A minibinder against an acetyltransferase, edit by edit

A methionine on a helix of our target, an acetyltransferase from Enterobacterales, sat where two helices of the starting minibinder came together. Every structure here was computed, and every verdict on binding came from a prediction about the interface, with nothing measured.

The target sequence was: MDGLIIDILNEDAEYNLADFDCGETSLNVFLSDHLRRQHNGKILRGYVLQTQDNVPKVLGYYTLSGSCFERATLPSKTQQKKVPYHNVPSVTLGRLAIDKSLHKQGYGSMLVTHAMRVVYRASLAVGVHGLFVEALNDKAKNFYISLGFTALVGENENSLFYPTTSIEKLFPEG

The starting binder, of 71 residues, was: MTIEEIIEALASKYLTPEQQKKVMKVIRKFGERFGSKDGSLGFELLMVLVKLLIRKFRNGDDDDDDDDFVQ

Predicted starting complex, target first:
Amino acid sequence: MDGLIIDILNEDAEYNLADFDCGETSLNVFLSDHLRRQHNGKILRGYVLQTQDNVPKVLGYYTLSGSCFERATLPSKTQQKKVPYHNVPSVTLGRLAIDKSLHKQGYGSMLVTHAMRVVYRASLAVGVHGLFVEALNDKAKNFYISLGFTALVGENENSLFYPTTSIEKLFPEG
Amino acid sequence: MTIEEIIEALASKYLTPEQQKKVMKVIRKFGERFGSKDGSLGFELLMVLVKLLIRKFRNGDDDDDDDDFVQ
């Protein structure tokens, strides 16, 4: 039981989900009842923070899905002019949860970092203007702002965006 | 130069010593938790994490709150 890994959900693997508790019932229930089906159905892709046991214990997860959001919610006209469509092609970070045993240790930031690499790699093959997230509450919103996400404007003030061009700057090409 | 020394040098460029201690605490924990020191596997993600944490802690955020319940 040496280290933790983050990997895409294995469609056929068994996972130990029994004790997962992130402090939010809806996210606990999503992991136990919905994640695998939606992942296998290609509605989203699940990524799991897990132990290296024969039946891995899940200690965190996030989801990514293809999406779009309204160009008008970008906070400046300069940003809006970069997109010649009403809707900005994006990837949504749909859910992110960490088991209570790992809270306040940087794992949320690490999962976002891992998601950014996935988005960066996806952007090499398909058009993705950036990573979109809709924060559950003000605490989550402030967390994403602290990592450099930009709050969108208009009707959905809890929506945030991190452009692919900014993600690219984080990952050296080598 | 070790990975930790590289991170310390980068963090010291932007952060106070107190803020630097917070970044280094997180980074050392991840070195312990993500298994062996496979620098090639973990190095890219670790450096991106460092860059994001520097931004986070430079803004005075003492609370490393990973309890994100994004819906």

That methionine was the target's M110. The binder met it with F30 and F34 from helix 2 and L49 from helix 3. Helix 3 also ran along the target's T113, M116 and L170, and an acidic tail followed it. A script chose the edits, always applying them to the current lead, at first the starting binder.

As a result of the binder edits I3L, S12A, E18K and F69Y, predicted affinity held, and the lead was unchanged. Positions 3, 12 and 18 had no lasting hold on the target before or after. In the tail, F69 had grazed the target's L27 and L96, whereas tyrosine lay against C22 and E24, a shift that brought no evident benefit.

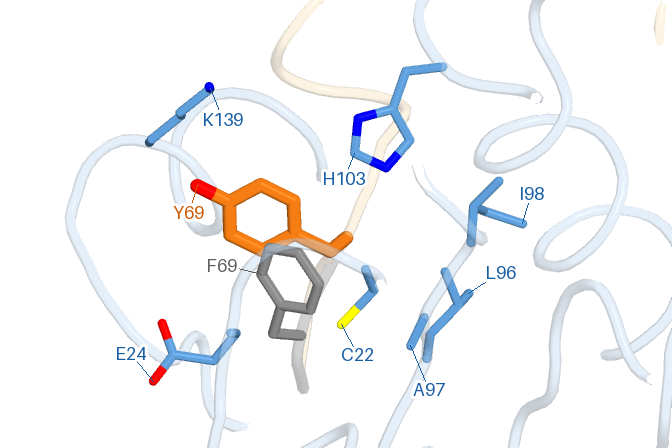
F69Y near the target's C22, E24 and L96, with the old binder laid onto the new pose, the old side chain gray, the new one orange and target residues blue. In every panel, a dashed line is a polar contact in that particular model; the description keeps to bonds found in a majority of the models.

For D64L, the prediction was an improvement over the current lead. The tail aspartate had only brushed the target's G106 and S109, while leucine rested on Q105, against which the binder's K29 stopped packing. The binder's N59 and D61 also gained hydrogen bonds to the target's S146. Removing a charge from such an acidic stretch may have helped it settle onto the surface. D64L was carried forward.

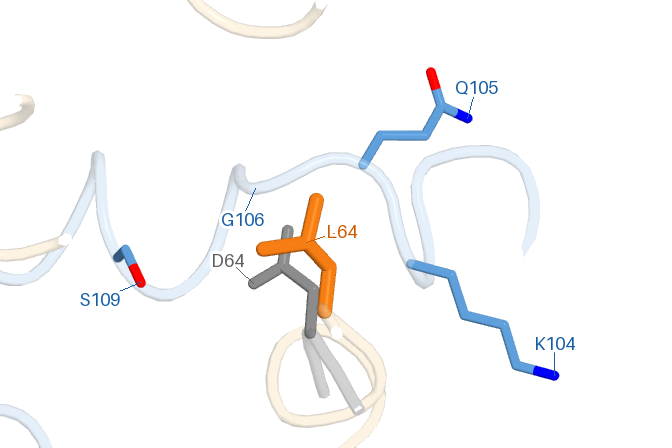
D64L with the target's K104, Q105, G106 and S109.

With G39R, binding was expected to stay level, and the edit was left behind. This loop glycine had been at the fringe of the target's I5 and I6, and arginine found no steady partner, presumably facing solvent. The binder's D61 lost its hydrogen bond to the target's S146 at no apparent cost.

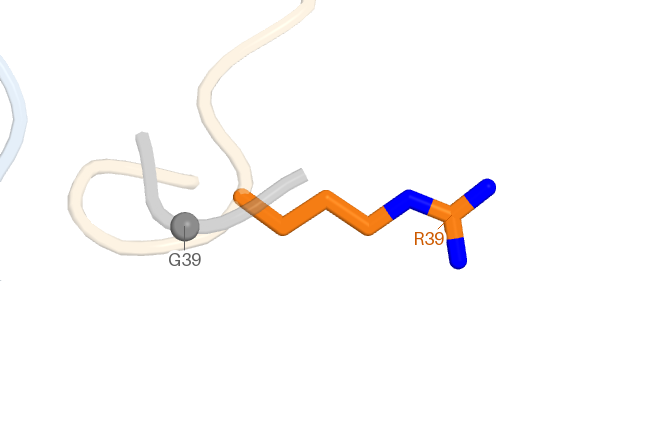
G39R, with the old binder laid onto the new pose and no target residue near enough to draw.

Next came F34L, and predicted binding deteriorated. The phenylalanine in helix 2 had spanned the target's L4, I5, I6, L49 and Y107. Leucine kept L4 and I6 and picked up M110, but let go of the others. This largely hydrophobic patch seemed to need the breadth of a ring, and the lead kept F34.

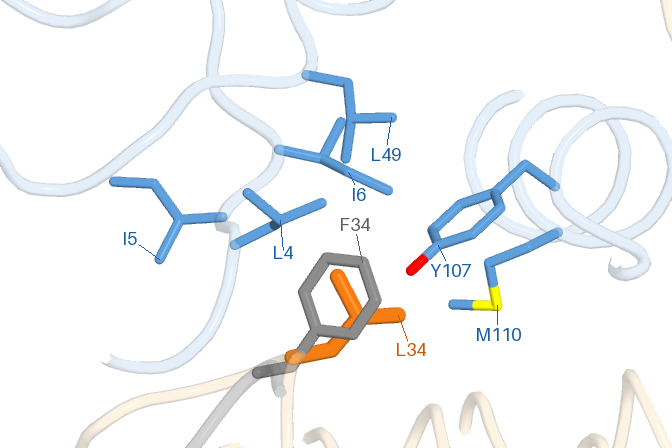
F34L among the target's L4, I5, I6, L49, Y107 and M110.

As a result of E32K, F34L, L45M and L52F, modelled affinity decreased, and none was kept. Position 32 gave up only a glancing contact with the target's D2, and L34 again covered less than phenylalanine had. In helix 3, M45 retained the target's T113 and H114 but lost R117, while F52 extended its reach to L147 and Y162. Since F34L had been unfavorable alone, it could account for the decline, leaving the other edits unresolved.

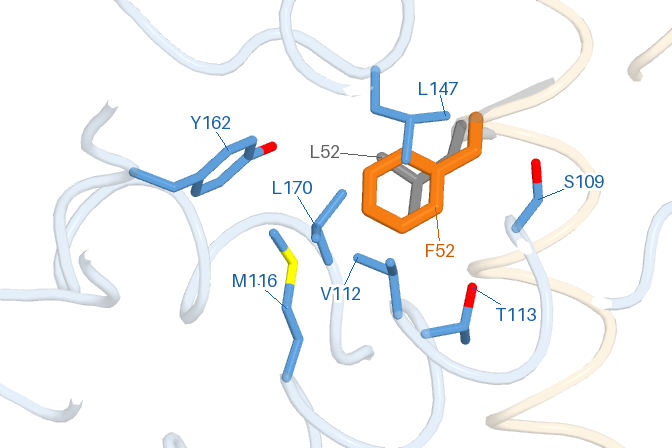
L52F with the target's T113, M116, L147, Y162 and L170.

The forecast for L45W, L52I, L64H and D68H was a steep decline from the current lead. No reliable pose emerged, so there were no new contacts to read. The binder's L45 and L52 had both rested on the target helix bearing T113, where a bulky tryptophan or a branched isoleucine might fit poorly. But the tail had changed too, including the leucine on the target's Q105, so no single edit could be blamed. The design was dropped.

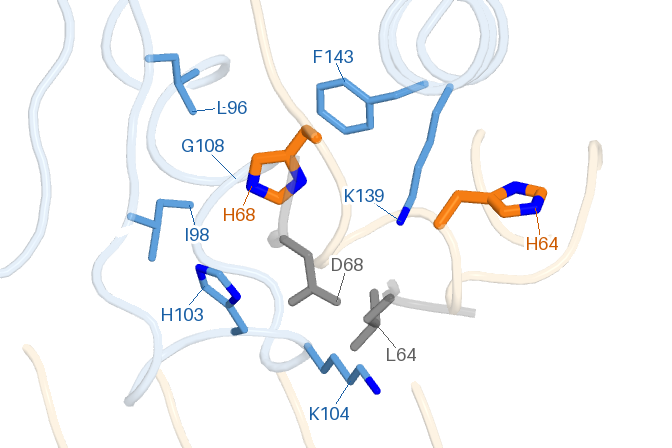
D68H and L64H near the target's H103, K104 and K139, with the variant laid onto the earlier design's pose.

Once K56N was made, binding was expected to fall sharply, and the lead retained its lysine. That residue, late in helix 3, had lain against the target's S146 and L147, and the asparagine variant could not be placed with confidence. Lysine offers a long hydrocarbon stem that asparagine lacks, and its charge may have steadied the binder's acidic tail, though both explanations were conjecture.

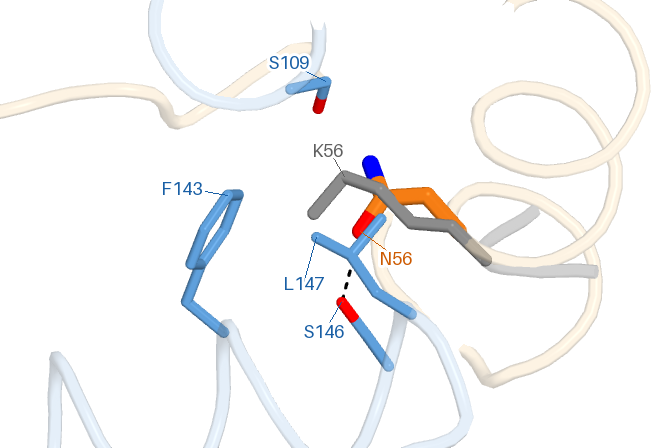
K56N with the target's S109, F143, S146 and L147.

With the binder edit L49F, predicted binding improved. Leucine had touched the target's S109 and M110, and phenylalanine kept both while adding T113. Small serine and threonine side chains plausibly left room for a ring to lie along that helix. The binder's L45 now reached M110 as well, and its K56 gained a hydrogen bond to the target's S146, although its E44 lost a salt bridge to R117. This design became the current lead.

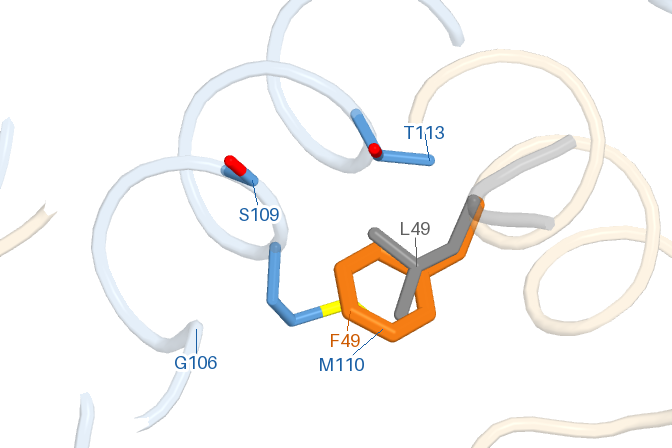
L49F against the target's G106, S109, M110 and T113.

As a result of R33A, computed affinity held, and the lead stayed put. Arginine had packed against the target's L4 and shared a backbone hydrogen bond with it. Alanine lost the packing but preserved the bond, which needs no particular side chain, suggesting that the main chain did the useful work here.

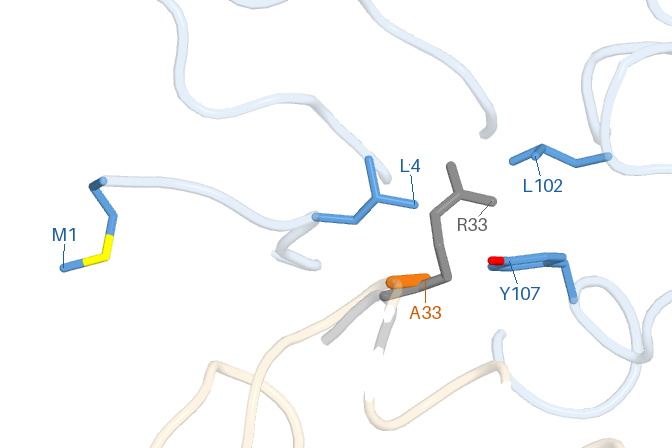
R33A beside the target's M1, L4, L102 and Y107.

For Q71N, the prediction showed no real departure from the current lead. The binder's terminal glutamine had hydrogen-bonded to the backbone of the target's L96, E134 and L136, and leaned on V133 and L136. The shorter asparagine bonded instead to the backbone of G94. The contacts did not explain why so much loss cost so little, and the edit was not adopted here.

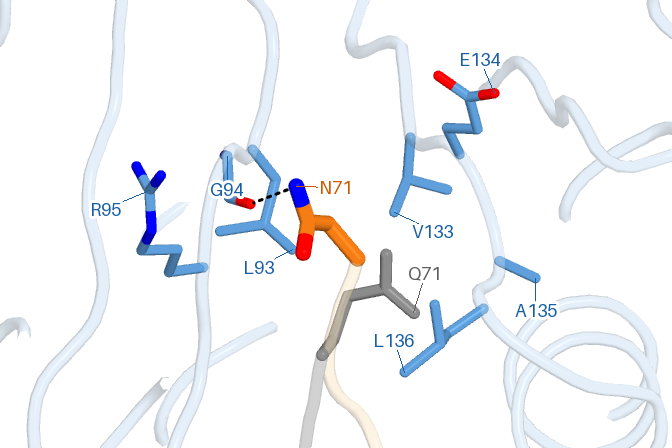
Q71N near the target's G94, V133, E134 and L136.

With F30L, binding was expected to remain level, so the lead was unchanged. The ring had covered the target's G106, Y107 and M110, and leucine held only Y107. Meanwhile the binder's R33 moved against Y107 and its F34 against M110, so neighbors may have made up the difference.

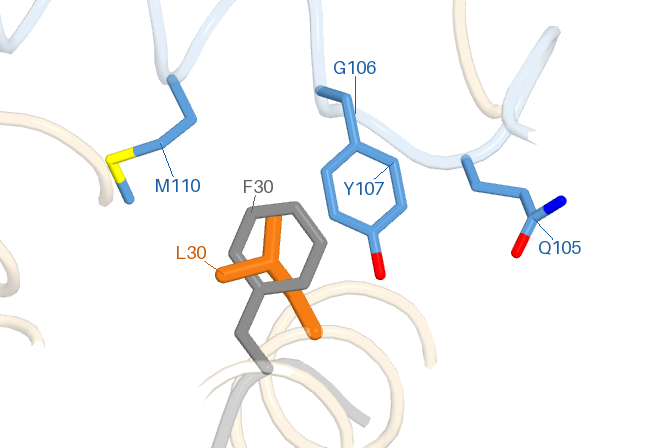
F30L with the target's Q105, G106, Y107 and M110.

Then came S36G, K37Q, R55H and Q71N together, and predicted binding improved. Glycine gave up the serine's hydrogen bond to the target's Q52, and position 37 stayed clear of the target, but the nearby binder residue S40 gained a hold on the target's L4 and I5. A more flexible loop might have allowed that. H55 touched the target's G148 as well as L147. This time N71 kept the backbone bond to the target's L96 and nestled against A135, L136 and Y144. Q71N alone had been neutral, and no edit could be singled out for credit. All four entered the current lead.

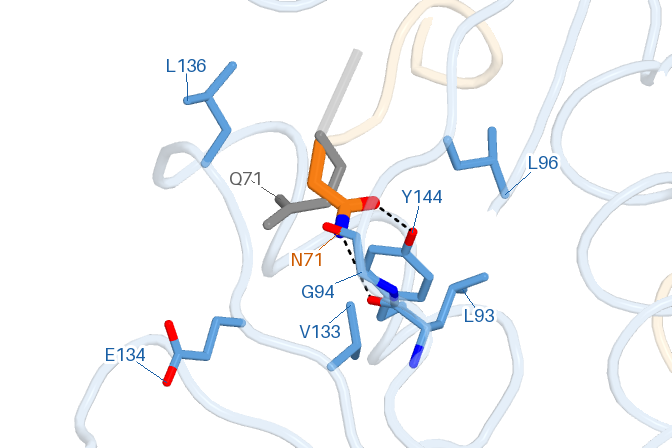
Q71N with the target's L96, V133, E134, L136 and Y144.

As a result of N71D, predicted affinity decreased. Aspartate kept only the contact with the target's L136, losing the backbone bond to L96 and the packing on A135 and Y144. Farther up the tail, the binder's L64 and D67 lost contacts around the target's K104 to G106. An extra negative charge at the chain's end was probably harder to accommodate than either neutral amide, and asparagine stayed.

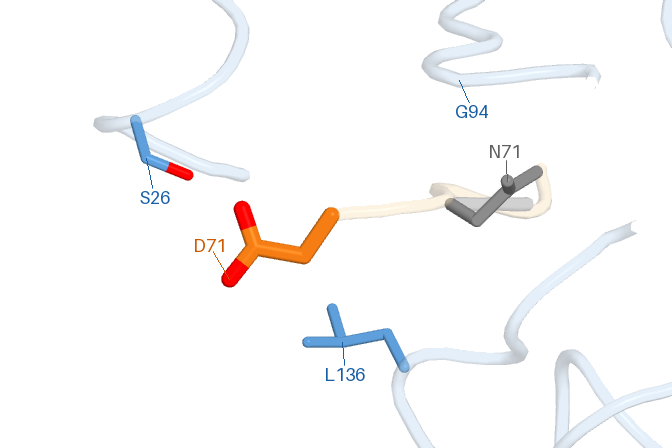
N71D near the target's S26, G94 and L136, with the old binder laid onto the new pose.

The prediction for R33L, K51E, L64R and D65K was a large decline, and the design was set aside. It had no trustworthy pose. The binder's K51 had bonded to the backbone of the target's L170, presumably through an amino group that glutamate lacks. Positions 64 and 65 had been next to the target's K104, where new positive charges might be repelled. R33 had contacted the target's L4 and Y107, though alanine had earlier been tolerated there. The causes could not be separated.

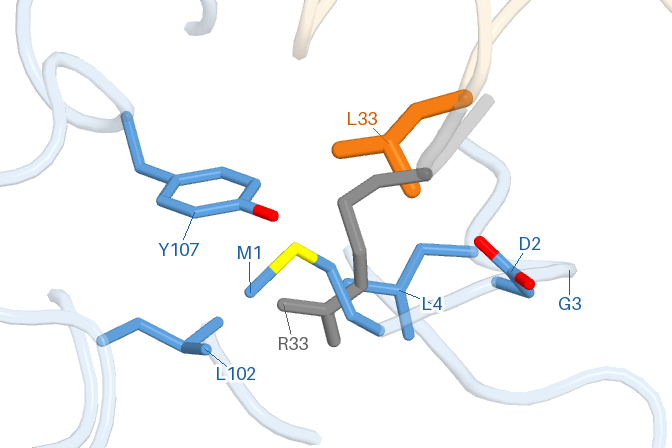
R33L near the target's M1, L4, L102 and Y107.

Once M47W was introduced, binding was expected to match the current lead, which remained in place. Methionine had made no regular contact, whereas tryptophan lay on the target's F171 and P172 and hydrogen-bonded to the backbone of L170. However, the binder's K51 lost its own hold on L170, so the gain looked like an exchange.

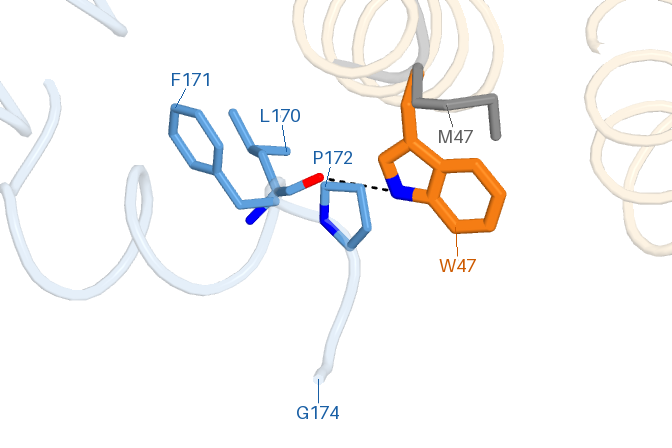
M47W with the target's L170, F171 and P172.

With L45G, L52A, D66N and V70L, predicted binding deteriorated greatly, and the lead stood. No dependable pose was found. Glycine and alanine removed the leucines that had covered the target's surface from M110 to R117, and glycine also tends to weaken a helix. That was a plausible cause, but the edits also altered the binder's D66, beside the target's K139 and F143, and its V70, against L96, F143 and Y144.

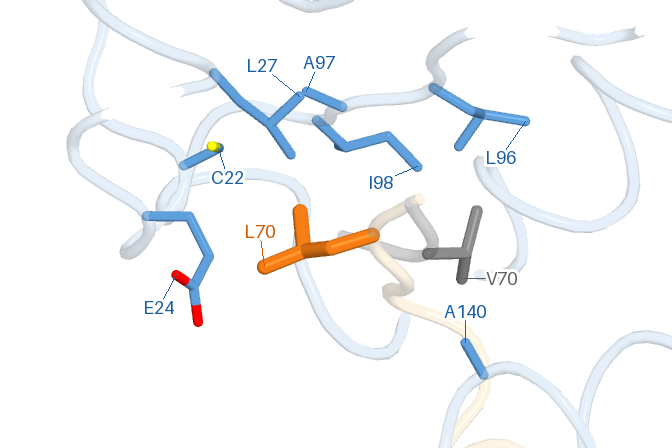
V70L among the target's C22, E24, L27, L96 and A140.

As a result of F30L, R33A, F34L and V70I, modelled affinity decreased, and these edits were not retained. L30 lost the target's M110, A33 kept only its backbone bond to L4, and L34 again gave up I5, L49 and Y107. In the tail, isoleucine still touched the target's L96 but lost the backbone bond and the contacts with F143 and Y144. F34L was again a likely contributor, while the effect of V70I was never isolated.

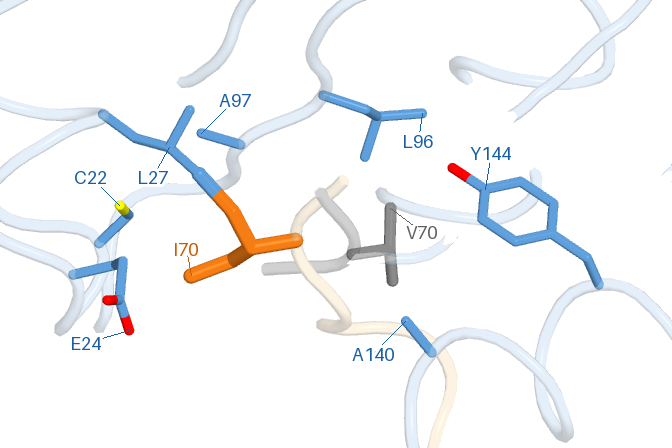
V70I among the target's L27, L96, A140 and Y144.

The best design overall thus carried S36G, K37Q, L49F, R55H, D64L and Q71N. It had a confidently modelled interface and was predicted to bind far better than the start.

Its sequence was: MTIEEIIEALASKYLTPEQQKKVMKVIRKFGERFGGQDGSLGFELLMVFVKLLIHKFRNGDDDLDDDDFVN

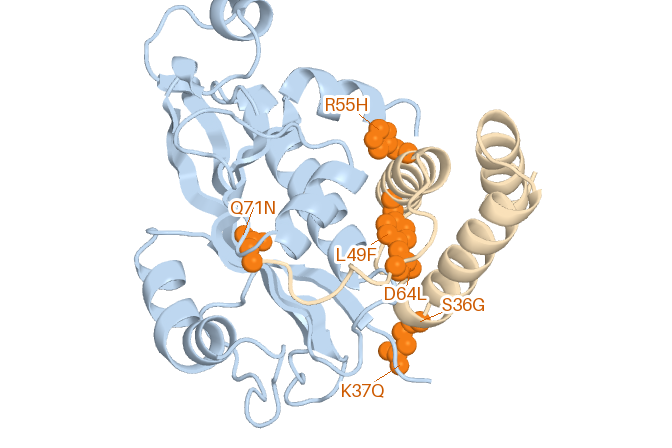
The whole final complex, with the target pale blue, the binder pale orange and the side chains that differ from the start as orange spheres.

So what did this target want? The predictions favored aromatic rings at binder position 34, over the target's L4, I6 and Y107, and at binder position 49, against S109, M110 and T113. They favored lysine at 56 beside the target's S146 and L147, leucine over aspartate at 64 near Q105, and a neutral amide at 71 near L136. The binder's L45 and L52 supplied hydrophobic cover around the target's T113, and its V70 sat against L96 and Y144, though these were only ever changed alongside other edits.

Binder positions 30, 33, 39 and 47 each tolerated the single edit tried, and added contacts did not always mean better predicted binding. The predictions argued against shrinking F34 to leucine, replacing K56 with asparagine and putting aspartate at 71. More tentatively, they disfavored drastic size changes at 45 and 52, and new positive charge at 64 and 65.